# Reshaping a minibinder for acyloxyacyl hydrolase

A phenylalanine sits at the very end of the target's chain, at one edge of a site made mostly of β-strands. The target is an acyloxyacyl hydrolase from Burkholderiales, possibly just one domain of it, and the binder has 71 residues.

Target sequence: MALKTRRPHGTRTLTVGLSWDLPYRWQLGPGELSSFLEASYAYWQIQSADRAGLSHLSQLALVPVLRYRPADGASPWFFETGLGVTATSSVYKTRQKSFSTSFNFSTHLAVGRSFGEQRRHEIALRLEHFSNAGIKHPNPGENFVQIRYARRF

Starting binder: FLDLPDDGNGPLFYHLGFAPEIPNKMYKKFVKFFSKIIIKIAKQVFSPKIVDKITDKLNEYIAKLDKLPDN

This is the structural model for those sequences.
Amino acid sequence: MALKTRRPHGTRTLTVGLSWDLPYRWQLGPGELSSFLEASYAYWQIQSADRAGLSHLSQLALVPVLRYRPADGASPWFFETGLGVTATSSVYKTRQKSFSTSFNFSTHLAVGRSFGEQRRHEIALRLEHFSNAGIKHPNPGENFVQIRYARRF
Amino acid sequence: FLDLPDDGNGPLFYHLGFAPEIPNKMYKKFVKFFSKIIIKIAKQVFSPKIVDKITDKLNEYIAKLDKLPDN
């Protein structure tokens, strides 16, 4: 009698990063649009279908981000969108999908809130998408939901 | 003329992020949540014609997501 084992399909990530405020800002409707640059390292833990078990990737990313704050910038809440570039240590592969490039674009949306004096702390929920935008096939893309904490020096 | 309200060097933030494995049911819920935020902001910034296009595209995407199994 052979036992069948099913391995879950999934990838987890841990990210560390830095961001710099950019000098650009302007009014957008009843709120304020501002900008920053994010540079990050992410560790991807990939559940492989193969006998080797877990696979791993390192990712570097550089992402310009636009941030919207309601109430003319006074709100502790913010919404973000970003579009940037990434490079991984090898081509991303899982049981069900395979990328074709180690260079990929990053796109994301986020909603978050600032806390503390001078809005020093932030917590955000982020939807991320990575793909090569059809430069090479296959290009199935990958999506994540991420929780982020950020703190000002 | 690049006088921003801050010190000219700009502050640094550090970031920590975690993305767990999540089931499709939860991913669908997060996408629907973000869609509502996007539409709310768009109504304050764009014309009704553009808002309608954004809303239609978001609803098309959500309809495709709703066909995925919940696991």

All structures and outcomes here are model predictions, and experiments could tell a different story.

The binder lays a strand between two target strands, hydrogen bonding to both backbones, and rests a helix against a largely hydrophobic patch nearby. Each round changes the working design, the best so far, and is compared with it. Changed residues always belong to the binder.

## Round 1: proline 11 to glutamine

Can the loop leading into the strand take a flexible, polar residue?

Prediction: binding is much weaker. Pro11 rests against target Asp21, whereas the glutamine variant has no reliable bound position. Proline's ring restricts the backbone, which may help line up the strand.

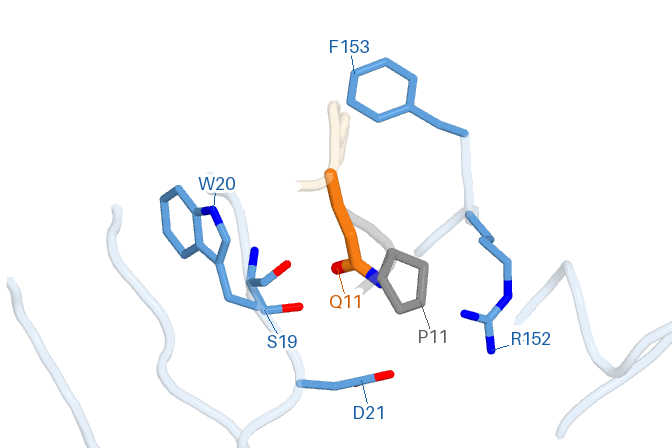
Proline 11 to glutamine, overlaid on the earlier pose near target Trp20 and Asp21, with the old side chain gray, the new one orange and target residues blue. Dashes in these pictures mark polar contacts in a single prediction; the text counts only contacts that most of the models share.

## Round 2: alanine 19 to valine, isoleucine 41 to valine

What happens when a strand residue grows and a helix residue shrinks?

Prediction: the pair ranks far worse. Ala19 bonds to the backbone of target Thr13 and touches Phe144 and Gln146, while Ile41 meets target Tyr68 and Phe79. With valines, the model cannot place the binder confidently. Crowding at 19 or lost reach at 41 could be responsible.

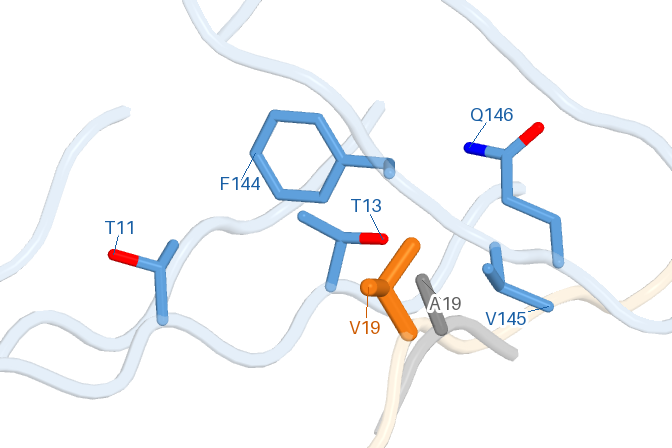
Alanine 19 to valine, with target Thr13, Phe144 and Gln146.

## Round 3: isoleucine 41 to proline

Does proline suit this helix position?

Prediction: the effect is strongly negative. Isoleucine's packing against target Tyr68 and Phe79 gives way to an uncertain pose. Proline lacks the amide hydrogen a helix uses for bonding, so it probably distorts the helix as well as covering less aromatic surface.

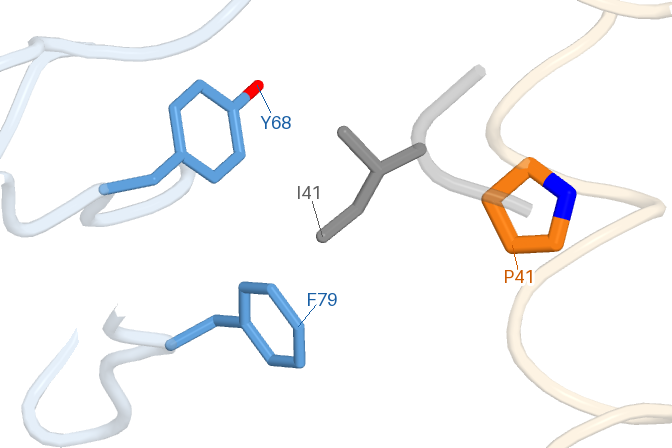
Isoleucine 41 to proline, overlaid on the earlier pose beside target Tyr68 and Phe79.

## Round 4: leucine 4 to isoleucine, tyrosine 27 to glutamine

How does a conservative loop swap fare alongside a polar helix substitution?

Prediction: this variant comes out far behind. Neither residue at 4 touches the target consistently. Tyr27 lies against target Asn143 and Val145, which glutamine only grazes. Elsewhere, binder Val31 and Tyr61 gain contacts while Ile37 loses target Val111. Poorer packing at 27 is a plausible cause, though it is not tested alone.

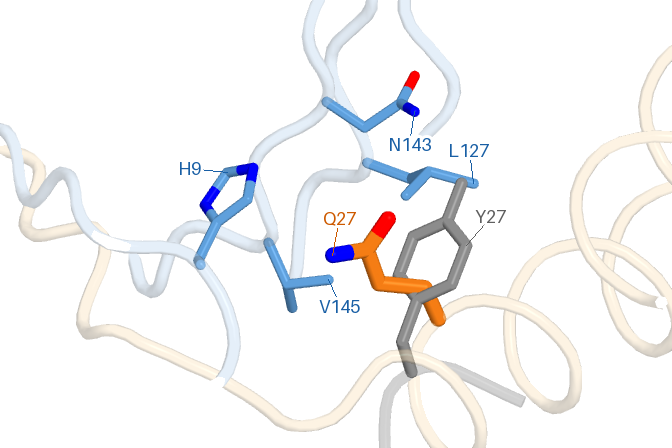
Tyrosine 27 to glutamine, with target His9, Leu127, Asn143 and Val145.

## Round 5: proline 5 to glycine, glycine 17 to tyrosine

What follows from loosening the loop and adding a ring mid-strand?

Prediction: binding is far weaker. Pro5 has no lasting target contact, while Gly17 pairs with the backbone of target Thr15. The variant finds no dependable pose. Tyrosine may not fit where glycine needs no side-chain room, but the loop change could also contribute.

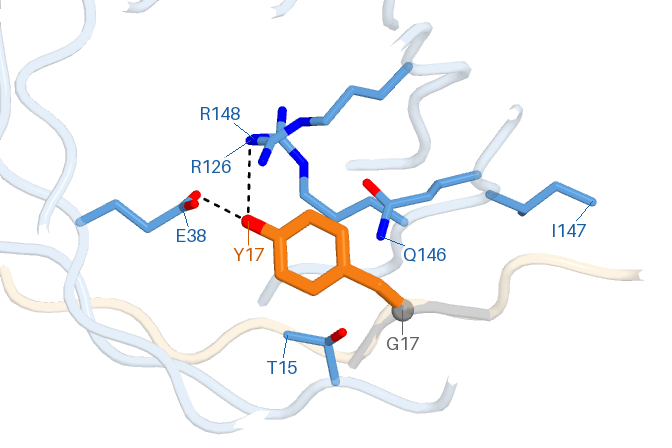
Glycine 17 to tyrosine, with target Thr15, Glu38, Gln146 and Arg148.

## Round 6: phenylalanine 18 to glutamate

Can this strand position carry a negative charge?

Prediction: the design ranks much worse. Phe18 hydrogen bonds to target Ile147 through its backbone, and with glutamate no convincing complex forms. Glutamate could make that same bond, so the likelier problem is a charge in hydrophobic surroundings.

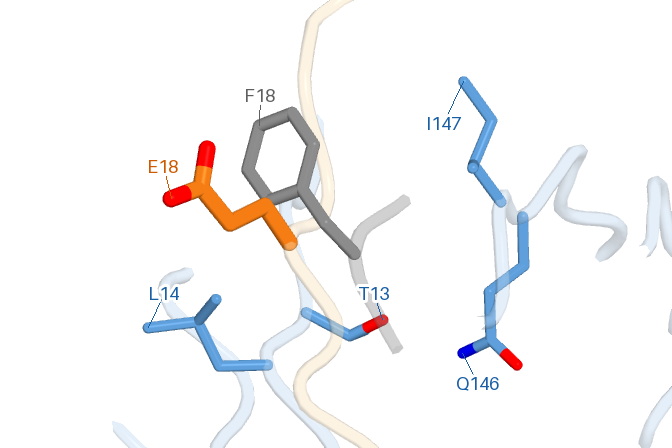
Phenylalanine 18 to glutamate, overlaid on the earlier pose near target Leu14 and Ile147.

## Round 7: isoleucine 22 to leucine, tyrosine 27 to histidine

How do these substitutions play out around target Val145?

Prediction: together they have a large negative effect. Ile22 and Tyr27 both touch that valine, and Tyr27 also meets target Asn143. Afterward the binder's placement is uncertain. Leucine branches differently and histidine is smaller and more polar, so either might disturb the shared packing.

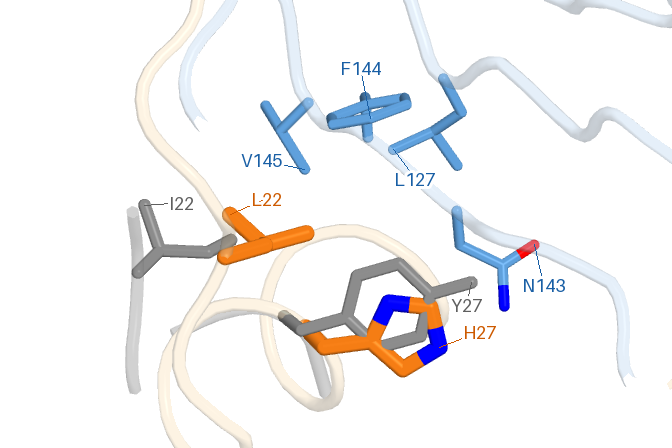
Isoleucine 22 to leucine and tyrosine 27 to histidine, overlaid on the earlier pose near target Asn143 and Val145.

## Round 8: leucine 16 to phenylalanine, phenylalanine 34 to leucine

What if strand and helix trade an aromatic ring?

Prediction: the variant binds more weakly. Phe16 keeps the backbone bond to target Tyr149 and adds contact with target Val16. Leu34 still reaches target Leu109, Val111 and Leu127, but gives up Phe79, Ala110 and Leu125. Binder Val31 picks up target Leu127, yet the thinner coverage at 34 may outweigh these gains.

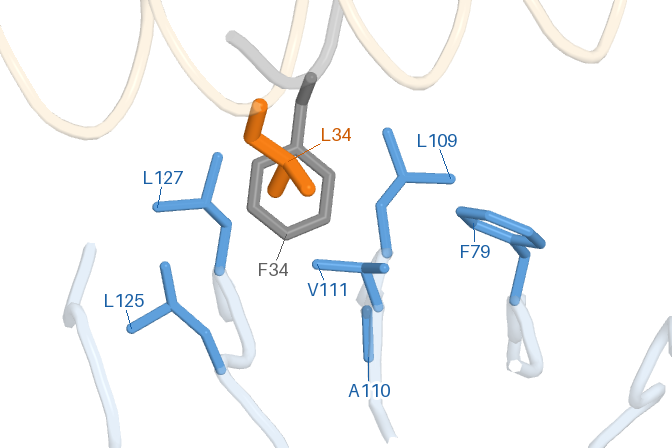
Phenylalanine 34 to leucine, with target Phe79, Leu109, Val111 and Leu127.

## Round 9: proline 20 to valine

What does valine do near the end of the strand?

Prediction: binding is stronger. Pro20 only brushes the target, whereas valine supplies an amide hydrogen and bonds to the backbone of target Val145. Binder Glu21 now hydrogen bonds to target Thr11, and Phe18 meets target Arg12. The longer strand pairing probably outweighs Tyr27 losing target Val145 and Phe34 losing target Leu125. Val20 joins the working design.

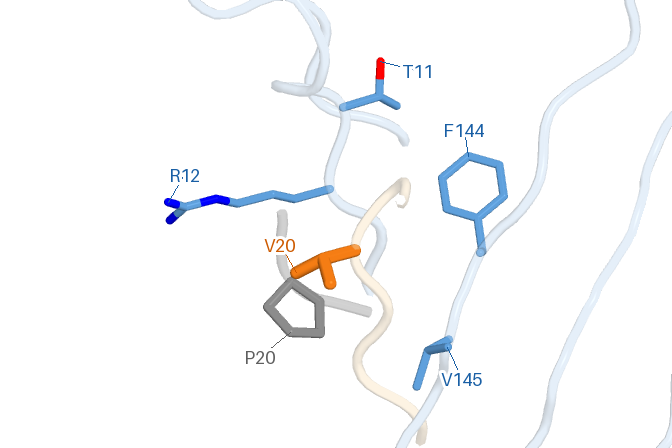
Proline 20 to valine, with target Thr11, Arg12, Phe144 and Val145.

## Round 10: phenylalanine 18 to glutamate

With Val20 in place, how does glutamate fare at 18?

Prediction: it falls far behind. Phe18 now lies against target Arg12 as well as pairing with Ile147, so a salt bridge might seem possible. Instead the pose becomes unreliable, suggesting that a nearby positive charge cannot make up for the lost hydrophobic ring.

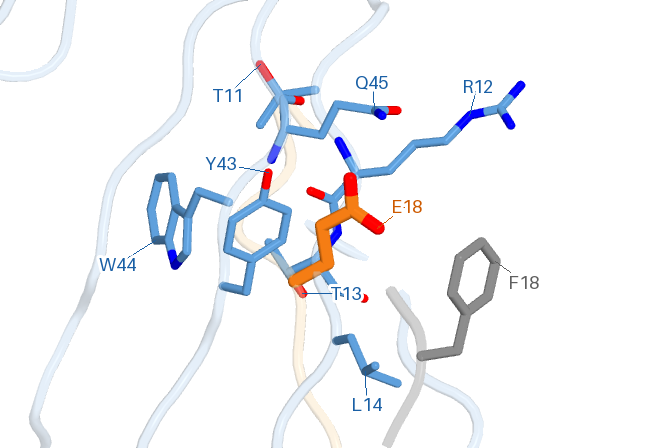
Phenylalanine 18 to glutamate, overlaid on the earlier pose near target Arg12 and Leu14.

## Round 11: phenylalanine 34 to tryptophan

Does a larger ring suit the hydrophobic patch?

Prediction: binding is much weaker. Tryptophan retains target Phe79, Leu109, Ala110 and Val111 but loses Leu127, while binder Pro11 gains packing on target Asp21. These modest shifts do not fully explain so large a drop. The patch may be selective about shape.

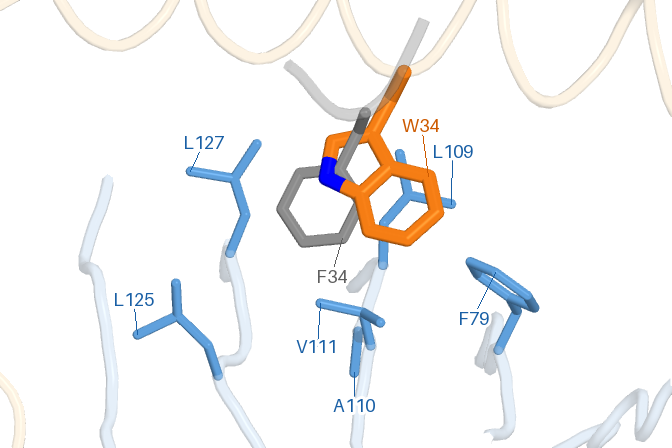
Phenylalanine 34 to tryptophan, with target Phe79, Leu109, Val111 and Leu127.

## Round 12: tyrosine 14 to alanine, tyrosine 27 to leucine

What happens when both tyrosines become smaller, nonpolar residues?

Prediction: the pair comes out ahead. Ala14 keeps the backbone bond to target Arg151 and the contact with Phe153, but stops packing on Arg151. Leu27 touches target Leu127 and Asn143, just as tyrosine does in the working design, and binder Ile22 loses target Phe144. The contacts do not explain the gain, and neither change can be credited alone. Both are carried forward.

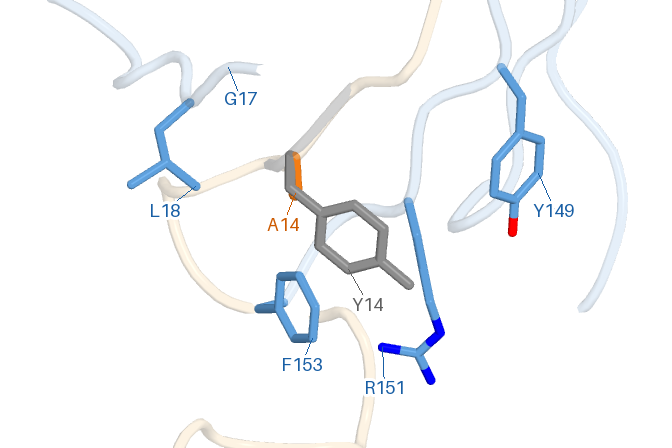
Tyrosine 14 to alanine, with target Leu18, Arg151 and Phe153.

## Round 13: phenylalanine 34 to leucine, valine 45 to phenylalanine

Can the aromatic ring move farther along the helix?

Prediction: the effect is large and negative. Leu34 holds none of phenylalanine's contacts steadily, and position 45 shifts from target Leu28 to Pro30. Binder Phe33 and Ile37 lose target Val111, and Ile37 also loses Phe79. The helix appears to lift off the patch, though either change could contribute.

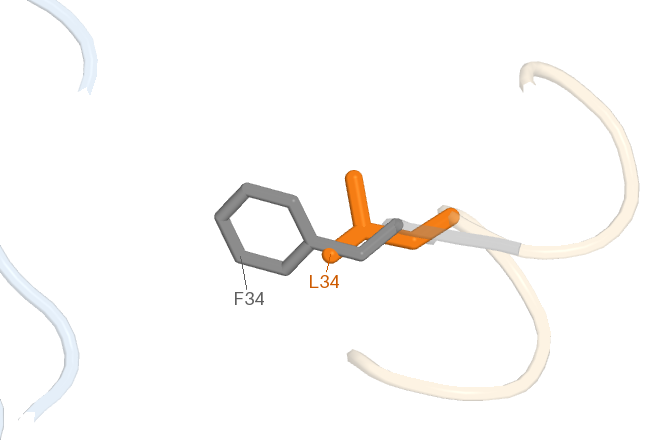
Phenylalanine 34 to leucine, with the old binder overlaid on the new pose and no target residue near enough to draw.

## Round 14: glutamate 21 to proline

What comes of removing a negative charge next to target Glu142?

Prediction: the variant ranks far worse. Proline removes the like-charge pairing and still touches target Thr11 and Phe144, but the hydrogen bonds to Thr11 disappear. Helix contacts also shuffle, with binder Ile38 losing target Phe79. Broken strand pairing probably costs more than charge relief returns.

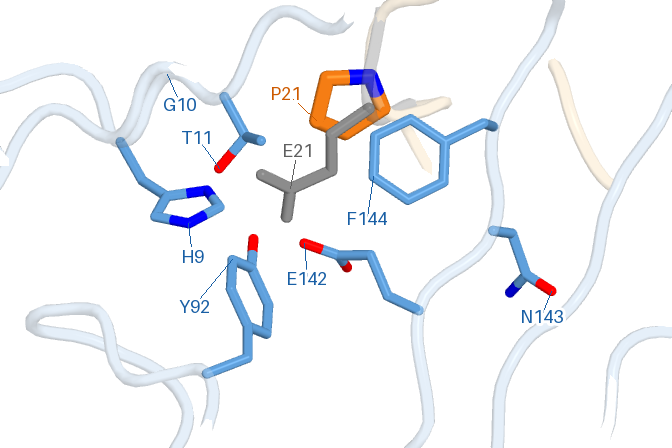
Glutamate 21 to proline, with target Thr11, Glu142 and Phe144.

## Round 15: glycine 8 to phenylalanine, phenylalanine 34 to leucine

What if the ring moves to the loop?

Prediction: the design binds far more weakly. Gly8 only skims the target, while Phe8 reaches target Trp20. However, Leu34 retains only target Leu109, and binder Phe33 loses Val111. Binder Gly10 and Pro11 also lose backbone bonds to target Phe153 and Asp21, so both loop and helix may suffer.

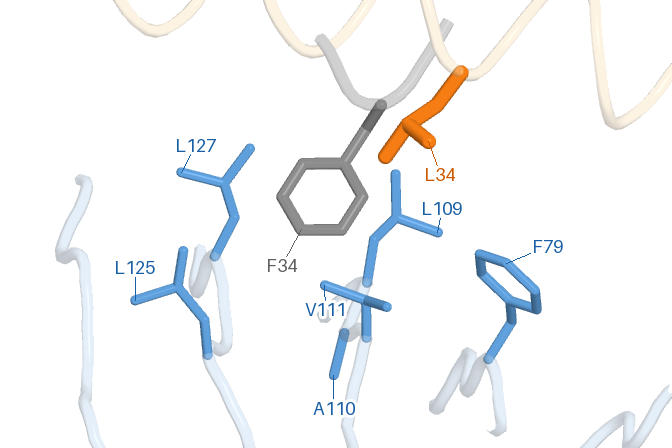
Phenylalanine 34 to leucine, with target Phe79, Leu109, Val111 and Leu127.

## Round 16: glycine 10 to serine

Does a small side chain matter here?

Prediction: binding is about the same. Glycine's backbone bond to target Phe153 is replaced by serine packing against that residue, perhaps an even trade. The working design keeps glycine.

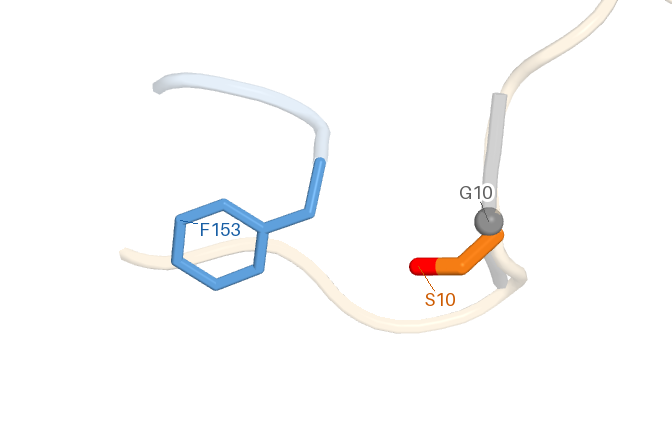
Glycine 10 to serine, beside target Phe153.

## Round 17: alanine 14 to valine, isoleucine 41 to valine

How does valine serve at both positions?

Prediction: this pair ranks worse. Val14 preserves alanine's contacts and adds target Leu18. Val41 keeps target Tyr68 but loses Phe79, and binder Ile38 loses target Leu109. Looser helix packing is a reasonable explanation, although the changes are not separated.

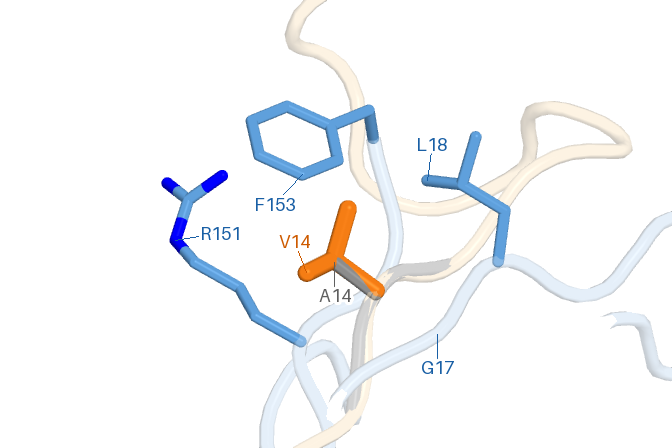
Alanine 14 to valine, with target Leu18, Arg151 and Phe153.

## The overall best design

The design from round 12 combines proline 20 to valine, tyrosine 14 to alanine and tyrosine 27 to leucine. It ranks far better than the start in the prediction, with a confidently modelled interface.

Final binder: FLDLPDDGNGPLFAHLGFAVEIPNKMLKKFVKFFSKIIIKIAKQVFSPKIVDKITDKLNEYIAKLDKLPDN

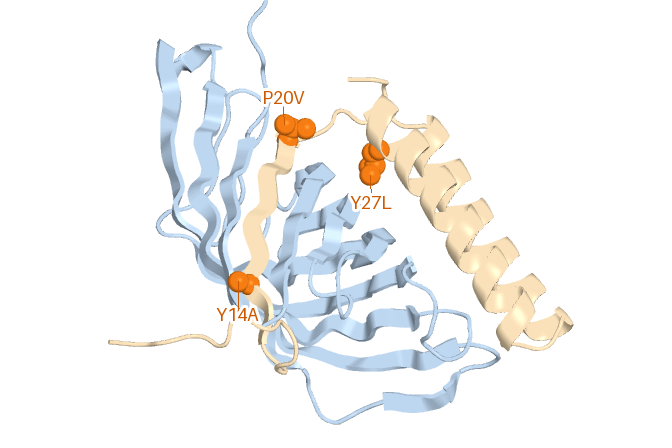
The final complex, with the target pale blue, the binder pale orange and side chains that differ from the start as orange spheres.

## What this target wants

The predictions favor continuous backbone pairing from binder position 10 through 22, along target Thr11 to Asp21 on one side and Asn143 to Phe153 on the other. Proline suits the entrance at 11, but positions 20 and 21 do better with residues that can donate a backbone hydrogen bond, such as Val20 and Glu21. Position 18 prefers hydrophobic phenylalanine to glutamate. Small residues at 14, 17 and 19 feature in the best design, though the evidence comes from paired changes.

On the helix, the predictions favor phenylalanine at 34, against target Phe79, Leu109, Val111 and Leu127, and isoleucine at 41, reaching target Tyr68 and Phe79. Binder Leu27, Phe30, Phe33, Ile37 and Ile38 complete this hydrophobic face. The changes to avoid are proline at 21 or 41, glutamine at 11, glutamate at 18 and tryptophan at 34. Leucine at 34, valine at 41, and glutamine or histidine at 27 also deserve caution, since every combination containing them is predicted to bind more weakly.